Biochemist: The target is a short-chain dehydrogenase from the Terrabacteria group.

Target sequence: MQLTGSSALITGSTSGIGRAIAEAYGREGAHVLVAGRDADRAQQVVDTITDAGGRATALIADLATAQGVTHLLDAARPHGPVDILVNNAGSYPFMSTLDTDEFTFDATMHLNVRVPFLLTAAIAPAMAQRGRGRVINISSIAAHLGGATWPLYGASKAALEHLTKSWAAEFGSAGVNVNAIAPGPTRTPGTAPMGTTLDDFTSTFPAGRPGTPEEVAGAAVYLAGPQASFLHGTTIVIDGGRLATV

Starting nanobody, numbered sequentially along the chain: QVQLQESGGGLVQAGGSLRLSCAASGRTVADFNMGWFRQAPGKEREFVAAIISLFGVTYDADSVKGRFAISRDNAKNTVYLQMNSLKPEDTAVYYCAATDPDDAVTTESEYLYWGQGTQVTVSS

Co-folded model of the target and the binder:
Amino acid sequence: MQLTGSSALITGSTSGIGRAIAEAYGREGAHVLVAGRDADRAQQVVDTITDAGGRATALIADLATAQGVTHLLDAARPHGPVDILVNNAGSYPFMSTLDTDEFTFDATMHLNVRVPFLLTAAIAPAMAQRGRGRVINISSIAAHLGGATWPLYGASKAALEHLTKSWAAEFGSAGVNVNAIAPGPTRTPGTAPMGTTLDDFTSTFPAGRPGTPEEVAGAAVYLAGPQASFLHGTTIVIDGGRLATV
Amino acid sequence: QVQLQESGGGLVQAGGSLRLSCAASGRTVADFNMGWFRQAPGKEREFVAAIISLFGVTYDADSVKGRFAISRDNAKNTVYLQMNSLKPEDTAVYYCAATDPDDAVTTESEYLYWGQGTQVTVSS
């Protein structure tokens, strides 16, 4: 168990990649703070972790709101210091520039950039004071590859990857490791309508298939664990080879 | 928070067409998997069609395949259900719903936000 004695706050952890990270951290002995906006879904993840012998607590906040960060931090405070922060909650607007209005722009930048910034600002200084901590930012290969349908989304994740580097410089000497994970196409229940389209698209990747949330969670376990202490400001790409080959 | 408002329901003769609209406010529809459900009198609410956040891929229930088409207009923050070749058994209250991109789209319990519904009545 790599994470025994650590408390982990994972935003957006009631589904998909965030849920897989939460469950993996629970198996590794962390006290998992499961954050989401829906109480029943958050409790379902808590029950899954506790039924497997782990420890978890549900924290309910809607990070899309102006008060969401404050509400989440208030909910987390009684459960002690946060040793691992995973910034996973996000917006995924696959939209052309022409189709993007100011409201969509602001909402995307709020969830993908402002929320991680404010959570890190509230949590990382205390990590630095304790001389240890982990901040893990969930990016996307869309930050690394331009596309006509993700100018805003890709820009927001590129901004988060830049913050990863800046926070490594700011907090690294105090024993806080700040890193990112950039997933490629990942199969979830929400991709089922694609049928074979997702499989066909990813068939040309070295891996020949989409990834799973659990495969991304493996990198999140590594980055939170003791063997990642020399990693500062890097992004681990987990994309089945999409970016590395033609 | 997202609020969903359906419109465009009404009375139509069998074989006719209607287009339902679902206007969203609070957040962009592109961030969600969006679905249409319907509930006929005395029956459980059932899945009709979905459009997922990822590339706007669509999926239709077998009972409406080829007759109904879901679409999304991101500039208007609106989802549509084009209903063609309407039959009396399509008579129902139609609901627009939204859930997160990772969530399954055919299961009503997965959906987080719901509209109030709009009545469609197909006369023979």
């Amino acid at each position: 168990m790599q994470l025994t004695g650590s408390s982990a706050l994972i935003t957006g952890s009631t589904s998909g990649i965030g849920r897989a990270i939460a469950e993996a951290y629970g198996r590794e002995g962390a006290h998992v703070l499961v954050a989401g906006r829906d109480a029943d879904r958050a409790q379902q993840v808590v029950d899954t972790i506790t039924d497997a012998g782990g420890r978890a607590t549900a924290l309910i906040a809607d990070l899309a709101t102006a008060q969401g960060v404050t509400h989440l931090l208030d909910a987390a405070r009684p459960h002690g210091p946060v040793d691992i922060l995973v910034n996973n909650a996000g917006s995924y607007p696959f939209m052309s520039t022409l189709d993007t209005d100011e409201f969509t722009f602001d909402a995307t930048m709020h969830l993908n950039v402002r929320v991680p910034f404010l959570l890190t600002a509230a949590i990382a200084p205390a990590m630095a004071q304790r001389g240890r901590g982990r901040v893990i930012n969930i990016s996307s290969i869309a930050a690394h590859l331009g596309g006509a349908t993700w100018p805003l989304y890709g820009a927001s994740k590129a901004a988060l990857e830049h913050l990863t580097k800046s926070w490594a410089a700011e907090f690294g000497s105090a024993g806080v490791n700040v890193n990112a994970i950039a997933p490629g196409p990942t199969r979830t229940p929400g991709t089922a309508p694609m049928g074979t389209t997702l499989d066909d698209f990813t068939s040309t990747f070295p891996a020949g298939r989409p990834g799973t949330p659990e495969e991304v969670a493996g990198a999140a376990v590594y980055l939170a664990g003791p063997q990642a202490s020399f990693l500062h400001g890097t992004t681990i790409v987990i994309d089945g080879g999409r970016l590395a080959t033609v | 928070q997202v609020q969903l408002q359906e419109s465009g329901g009404g009375l139509v003769q069998a074989g006719g067409s209607l287009r339902l609209s679902c206007a969203a406010s609070g957040r962009t529809v592109a961030d969600f998997n969006m679905g249409w459900f319907r509930q006929a009198p005395g029956k459980e609410r059932e899945f009709v069609a979905a459009i997922i956040s990822l590339f706007g891929v669509t999926y239709d229930a077998d009972s409406v395949k080829g007759r109904f088409a879901i679409s999304r207009d991101n500039a208007k923050n609106t989802v549509y259900l084009q209903m063609n070749s309407l039959k009396p058994e399509d008579t129902a209250v139609y609901y627009c719903a939204a859930t997160d991109p990772d969530d399954a789209v055919t299961t009503e319990s997965e959906y987080l936000y719901w509209g109030q519904g709009t009545q469609v009545t197909v006369s023979s």

Structural biologist: All the structures and binding effects here are computed predictions, not laboratory measurements.

Biochemist: Is the nanobody predicted to bind better with D100S?

Structural biologist: No, worse. D100, in CDR3, forms a salt bridge with the target's R37. With serine, the nanobody cannot be placed reliably on the target, which suggests that the charge pair helps anchor it.

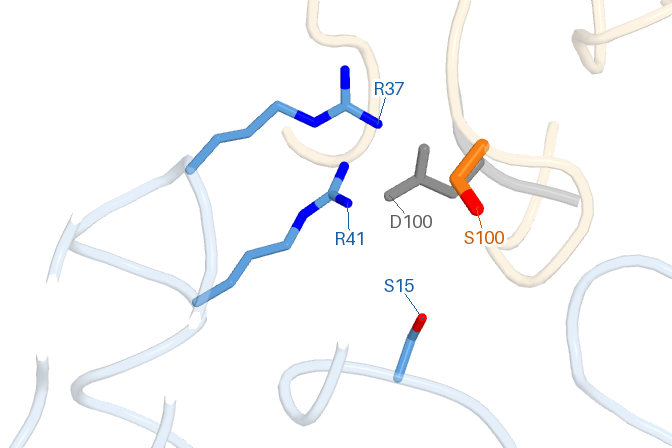
D100S near target S15, R37 and R41, with the old side chain gray, the new one orange and target residues blue. In every panel, a dashed line is a polar contact in that particular model; the text counts only contacts that most of the models share.

Biochemist: Does I52L+D100N bind more tightly or more loosely than the starting design?

Structural biologist: Far more loosely, by prediction, with no dependable binding mode. I52, in CDR2, rests against target P193 and M194, and leucine branches differently. Asparagine keeps D100's shape but drops its charge. That fits the serine result, though either mutation could contribute.

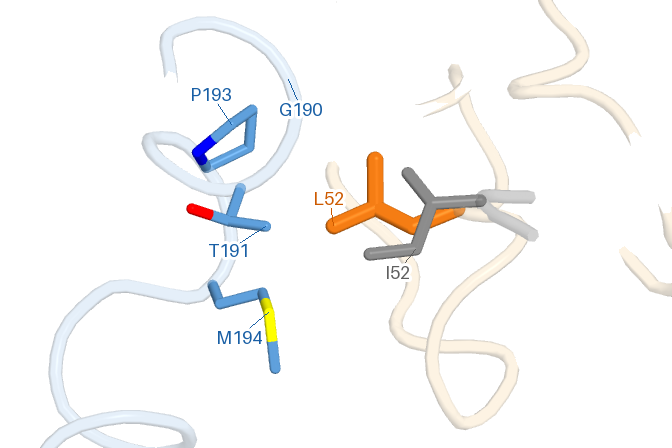
I52L beside target G190, T191, P193 and M194.

Biochemist: How does A30R change the predicted affinity?

Structural biologist: It probably lowers it. This CDR1 position touches target M95 with either side chain, but the nanobody's D31 loses target S91, and its framework residue N74 loses M95. The long, charged arginine may crowd its neighbors.

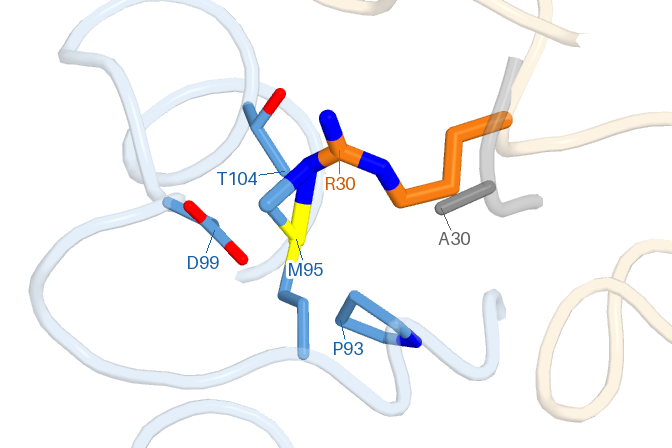
A30R with target P93, M95, D99 and T104.

Biochemist: Does R27V leave the target bound more firmly?

Structural biologist: Yes, more firmly in the prediction. R27, in CDR1, lies against target A64 but brings its positive charge close to target R37. Valine only grazes target F103, so the gain probably comes from relieving repulsion. The nanobody's N74 also reaches target D99. This becomes the best design so far.

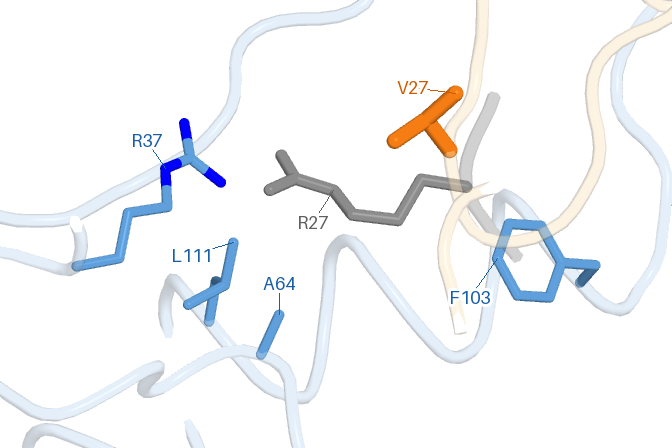
R27V with target R37, A64, F103 and L111.

Biochemist: With V27 carried forward, is D31T+Y113D predicted to be the better binder?

Structural biologist: No, worse. D31 touches target S91 and P93 and hydrogen-bonds to the backbone of target Y92, while threonine keeps only the P93 contact. In CDR3, Y113D trades a hydrogen bond to target R37 for a salt bridge. The lost backbone bond may outweigh that pairing, but the effects cannot be separated.

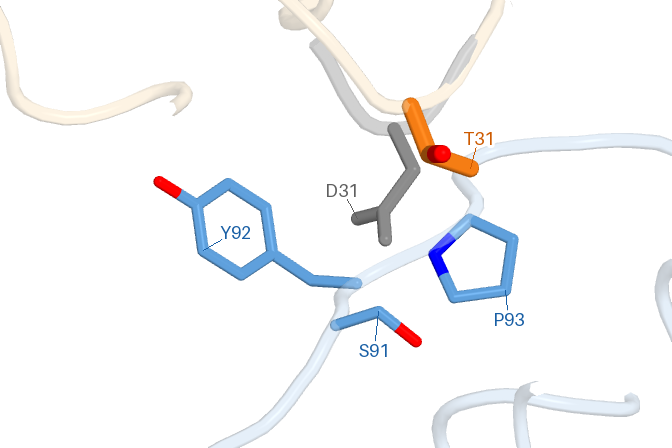
D31T beside target S91, Y92 and P93.

Biochemist: Does V27R+A30S tighten or loosen binding relative to the best design so far?

Structural biologist: It is predicted to loosen it. Arginine again sits near target R37, and the polar serine barely reaches target M95, where alanine sat snugly. The nanobody's T28 also loses its hydrogen bond to target T104. Renewed repulsion is a plausible cause, leaving serine's share uncertain.

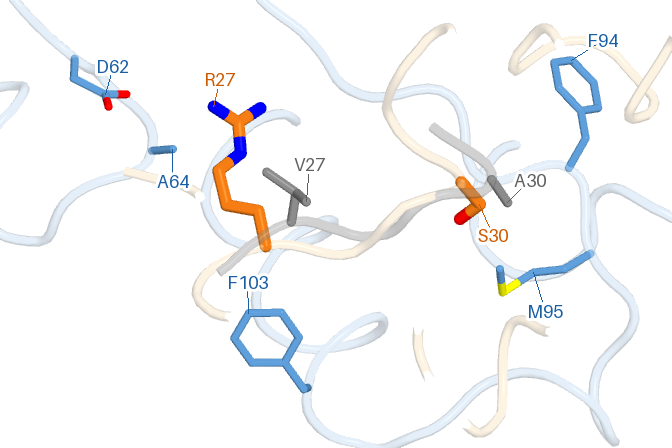
V27R+A30S with target D62, A64, F94, M95 and F103.

Biochemist: What does D31M+V57M do to affinity?

Structural biologist: It probably lowers it, going by the prediction. M31 touches target S91 and A107, but its side chain cannot replace aspartate's hydrogen bond to the target's Y92 backbone. In CDR2, M57 keeps target M194 and adds T197. The nanobody's S53 picks up a bond to Y92, yet the added contacts apparently do not compensate.

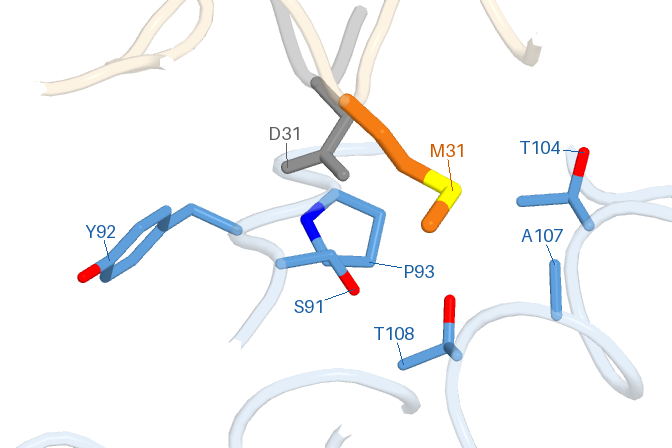
D31M with target S91, Y92, P93 and A107.

Biochemist: Is the target held more firmly with I52F+D100G?

Structural biologist: No, far less firmly by prediction, and the complex has no trustworthy arrangement. Phenylalanine may be too bulky for I52's place against target P193 and M194. Glycine removes the salt bridge to target R37 and makes CDR3 more flexible. Since D100S alone is harmful, this says little about position 52.

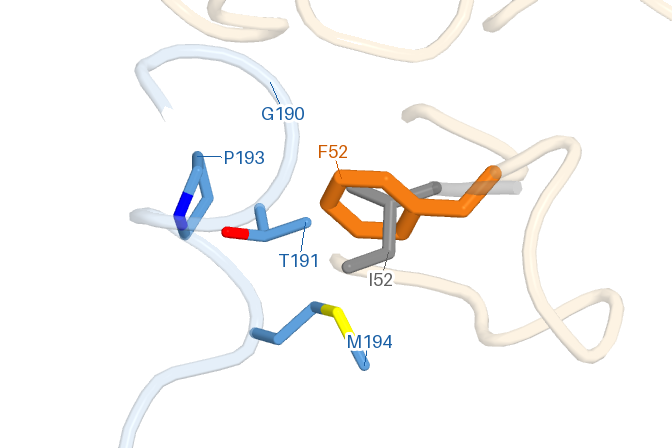
I52F beside target G190, T191, P193 and M194.

Biochemist: Is the G26F variant predicted to bind better?

Structural biologist: No, about the same. G26, in CDR1, just brushes target F103, and phenylalanine makes fuller contact with that helix residue. Pairing aromatic rings seems favorable, so the contacts do not explain the lack of gain. The R27V design stays ahead of the rest and remains the reference.

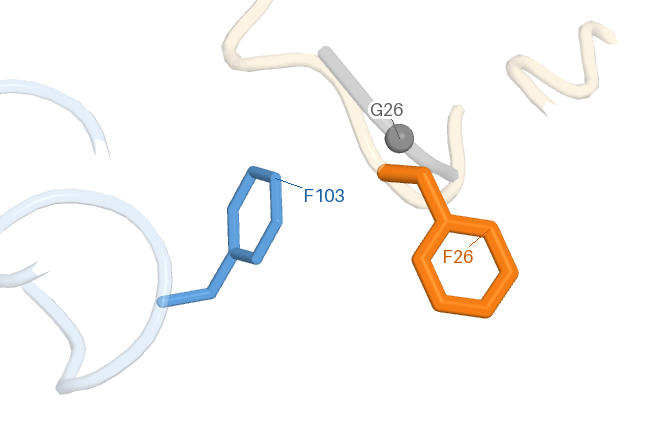
G26F beside target F103.

Biochemist: Does P101I+D102R bind more tightly or more loosely?

Structural biologist: Far more loosely, the prediction says, with no reliable placement. In CDR3, P101 leans on target Y92. D102 fits against target G16 and T188 and forms a backbone-to-backbone hydrogen bond with target G190. Arginine reverses the charge and needs much more room, making it a likely culprit, though this pair cannot establish that.

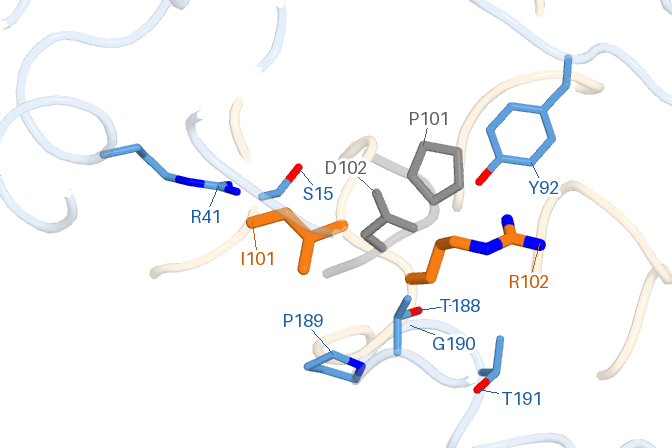
P101I+D102R laid onto the earlier design's pose, with target S15, Y92, T188 and G190.

Biochemist: How does G26F+Y59T change the predicted affinity?

Structural biologist: It probably raises it. F26 only skims target F103 here. In CDR2, threonine keeps tyrosine's contact with target P193, and the nanobody's V57 gains that proline while its V105 loses it. Since G26F alone changes little, Y59T seems responsible, at least alongside F26. Perhaps the smaller side chain lets CDR2 settle against the helix. Both mutations join the best design so far.

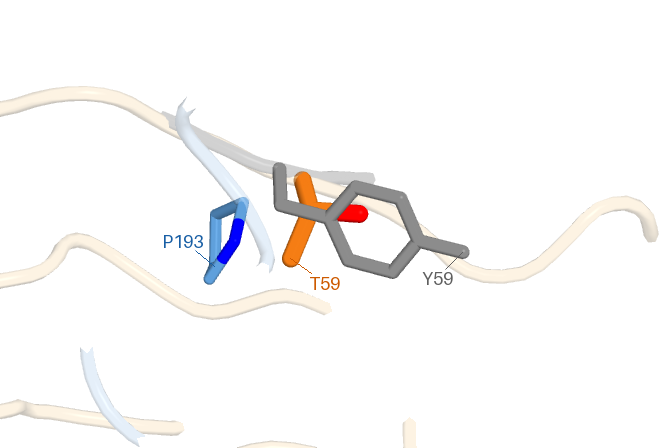
Y59T beside target P193.

Biochemist: Does adding S53N leave the target bound more firmly?

Structural biologist: Yes, the prediction is firmer binding. In the best design so far, S53 in CDR2 scarcely reaches target Y92. Asparagine is longer, and it hydrogen-bonds to that residue's backbone. With no other contact changing, that bond is the likely reason. N53 is carried forward.

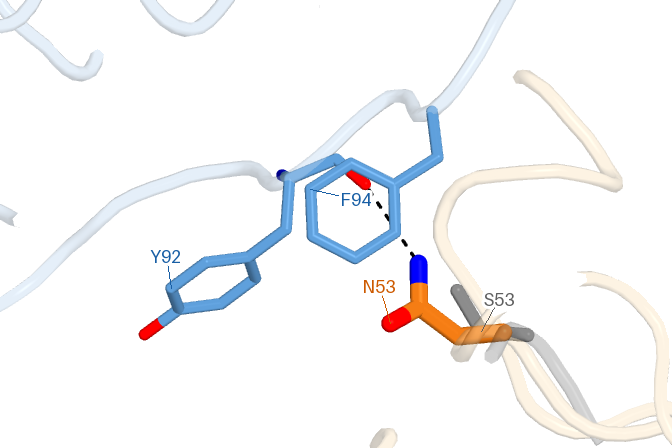
S53N with target Y92 and F94.

Biochemist: Is D31N+P101L predicted to improve on that?

Structural biologist: No, it is far worse, and its position on the target is uncertain. Both original residues engage target Y92, D31 through a backbone hydrogen bond and P101 by lying against it. Asparagine removes the charge, while leucine replaces a rigid ring with a larger, mobile side chain. Either could disturb that site.

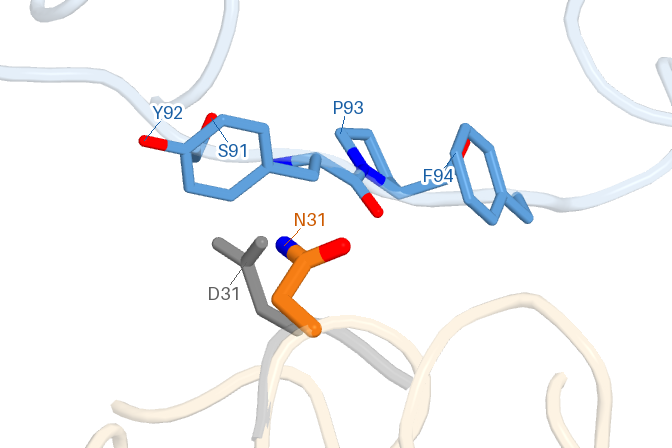
D31N laid onto the earlier design's pose, with target S91, Y92, P93 and F94.

Biochemist: Does D102G+L112K tighten or loosen binding?

Structural biologist: It is predicted to loosen it greatly, leaving no credible binding mode. Glycine removes the side chain that sits by target G16 and T188, and its flexibility may weaken the backbone bond to target G190. L112, also in CDR3, touches target D38 and R41, so lysine could meet attraction from one and repulsion from the other. The blame cannot be divided.

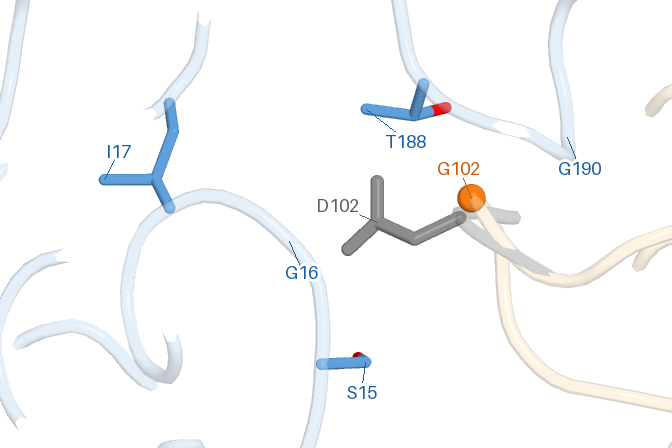
D102G laid onto the earlier design's pose, with target S15, G16, T188 and G190.

Biochemist: What does P101I+E110L do to the predicted affinity?

Structural biologist: It probably raises it. Isoleucine keeps proline's nonpolar contact with target Y92. E110, in CDR3, hardly touches target R41 by now, whereas L110 hydrogen-bonds to it through the backbone. The nanobody's D102 gains target S15, while its L112 loses R41. Neither mutation earns the credit alone, but I101 is evidently tolerated, which points to D102R in the earlier pair. This is the new best design so far.

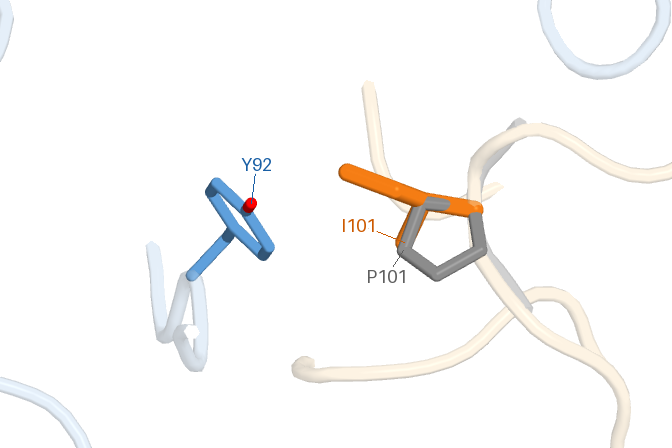
P101I beside target Y92.

Biochemist: Is the target bound more firmly with V57T+D102G?

Structural biologist: No, far less firmly by prediction, with no dependable placement. Threonine puts a hydroxyl where V57 meets the nonpolar target P193 and M194. Glycine strips away D102's side chain, which now hydrogen-bonds to target S15 as well as contacting G16 and T188. D102G is shared with another large loss, making it the stronger suspect, though it never appears alone.

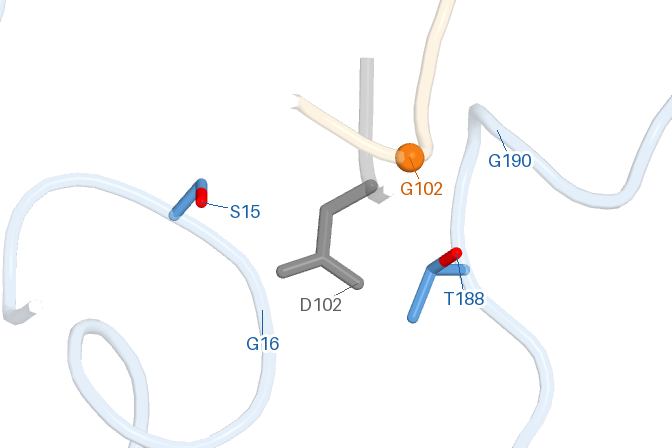
D102G laid onto the earlier design's pose, beside target S15, G16, T188 and G190.

Biochemist: Which design is best overall?

Structural biologist: The one with G26F+R27V+S53N+Y59T+P101I+E110L. It is predicted to bind far better than the start, and its modelled interface is confident.

Final sequence: QVQLQESGGGLVQAGGSLRLSCAASFVTVADFNMGWFRQAPGKEREFVAAIINLFGVTTDADSVKGRFAISRDNAKNTVYLQMNSLKPEDTAVYYCAATDIDDAVTTESLYLYWGQGTQVTVSS

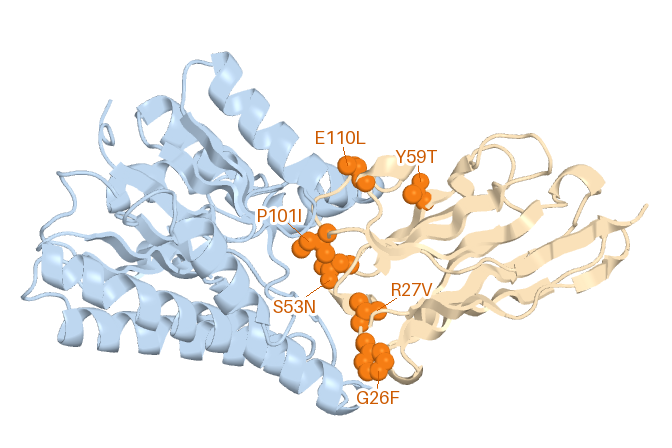
The final complex, target pale blue and nanobody pale orange, with side chains that differ from the start as orange spheres.

Biochemist: So what does this target want from a binder?

Structural biologist: The predictions favor acidic side chains in CDR3. D100 and D103 pair with the target's basic patch of R37 and R41, while D102 fits among target S15, G16, T188 and G190. Not every acid matters, since position 110 can hold R41 through its backbone.

They also favor polar groups that reach the target's Y92 backbone, as D31 and N53 do, with nonpolar I101 alongside. The target's F94, P193, M194 and F201 suit the hydrophobic CDR2 residues I52, L54, F55 and V57, with a compact threonine at 59. In CDR1, small A30 suits target M95, and T28 hydrogen-bonds to target T104.

They disfavor arginine at nanobody position 27 or 30, and losing the charge at 100. Every design replacing D31 or D102 also fares worse, though always with a second mutation. Extra contact alone, as with G26F, need not improve predicted binding.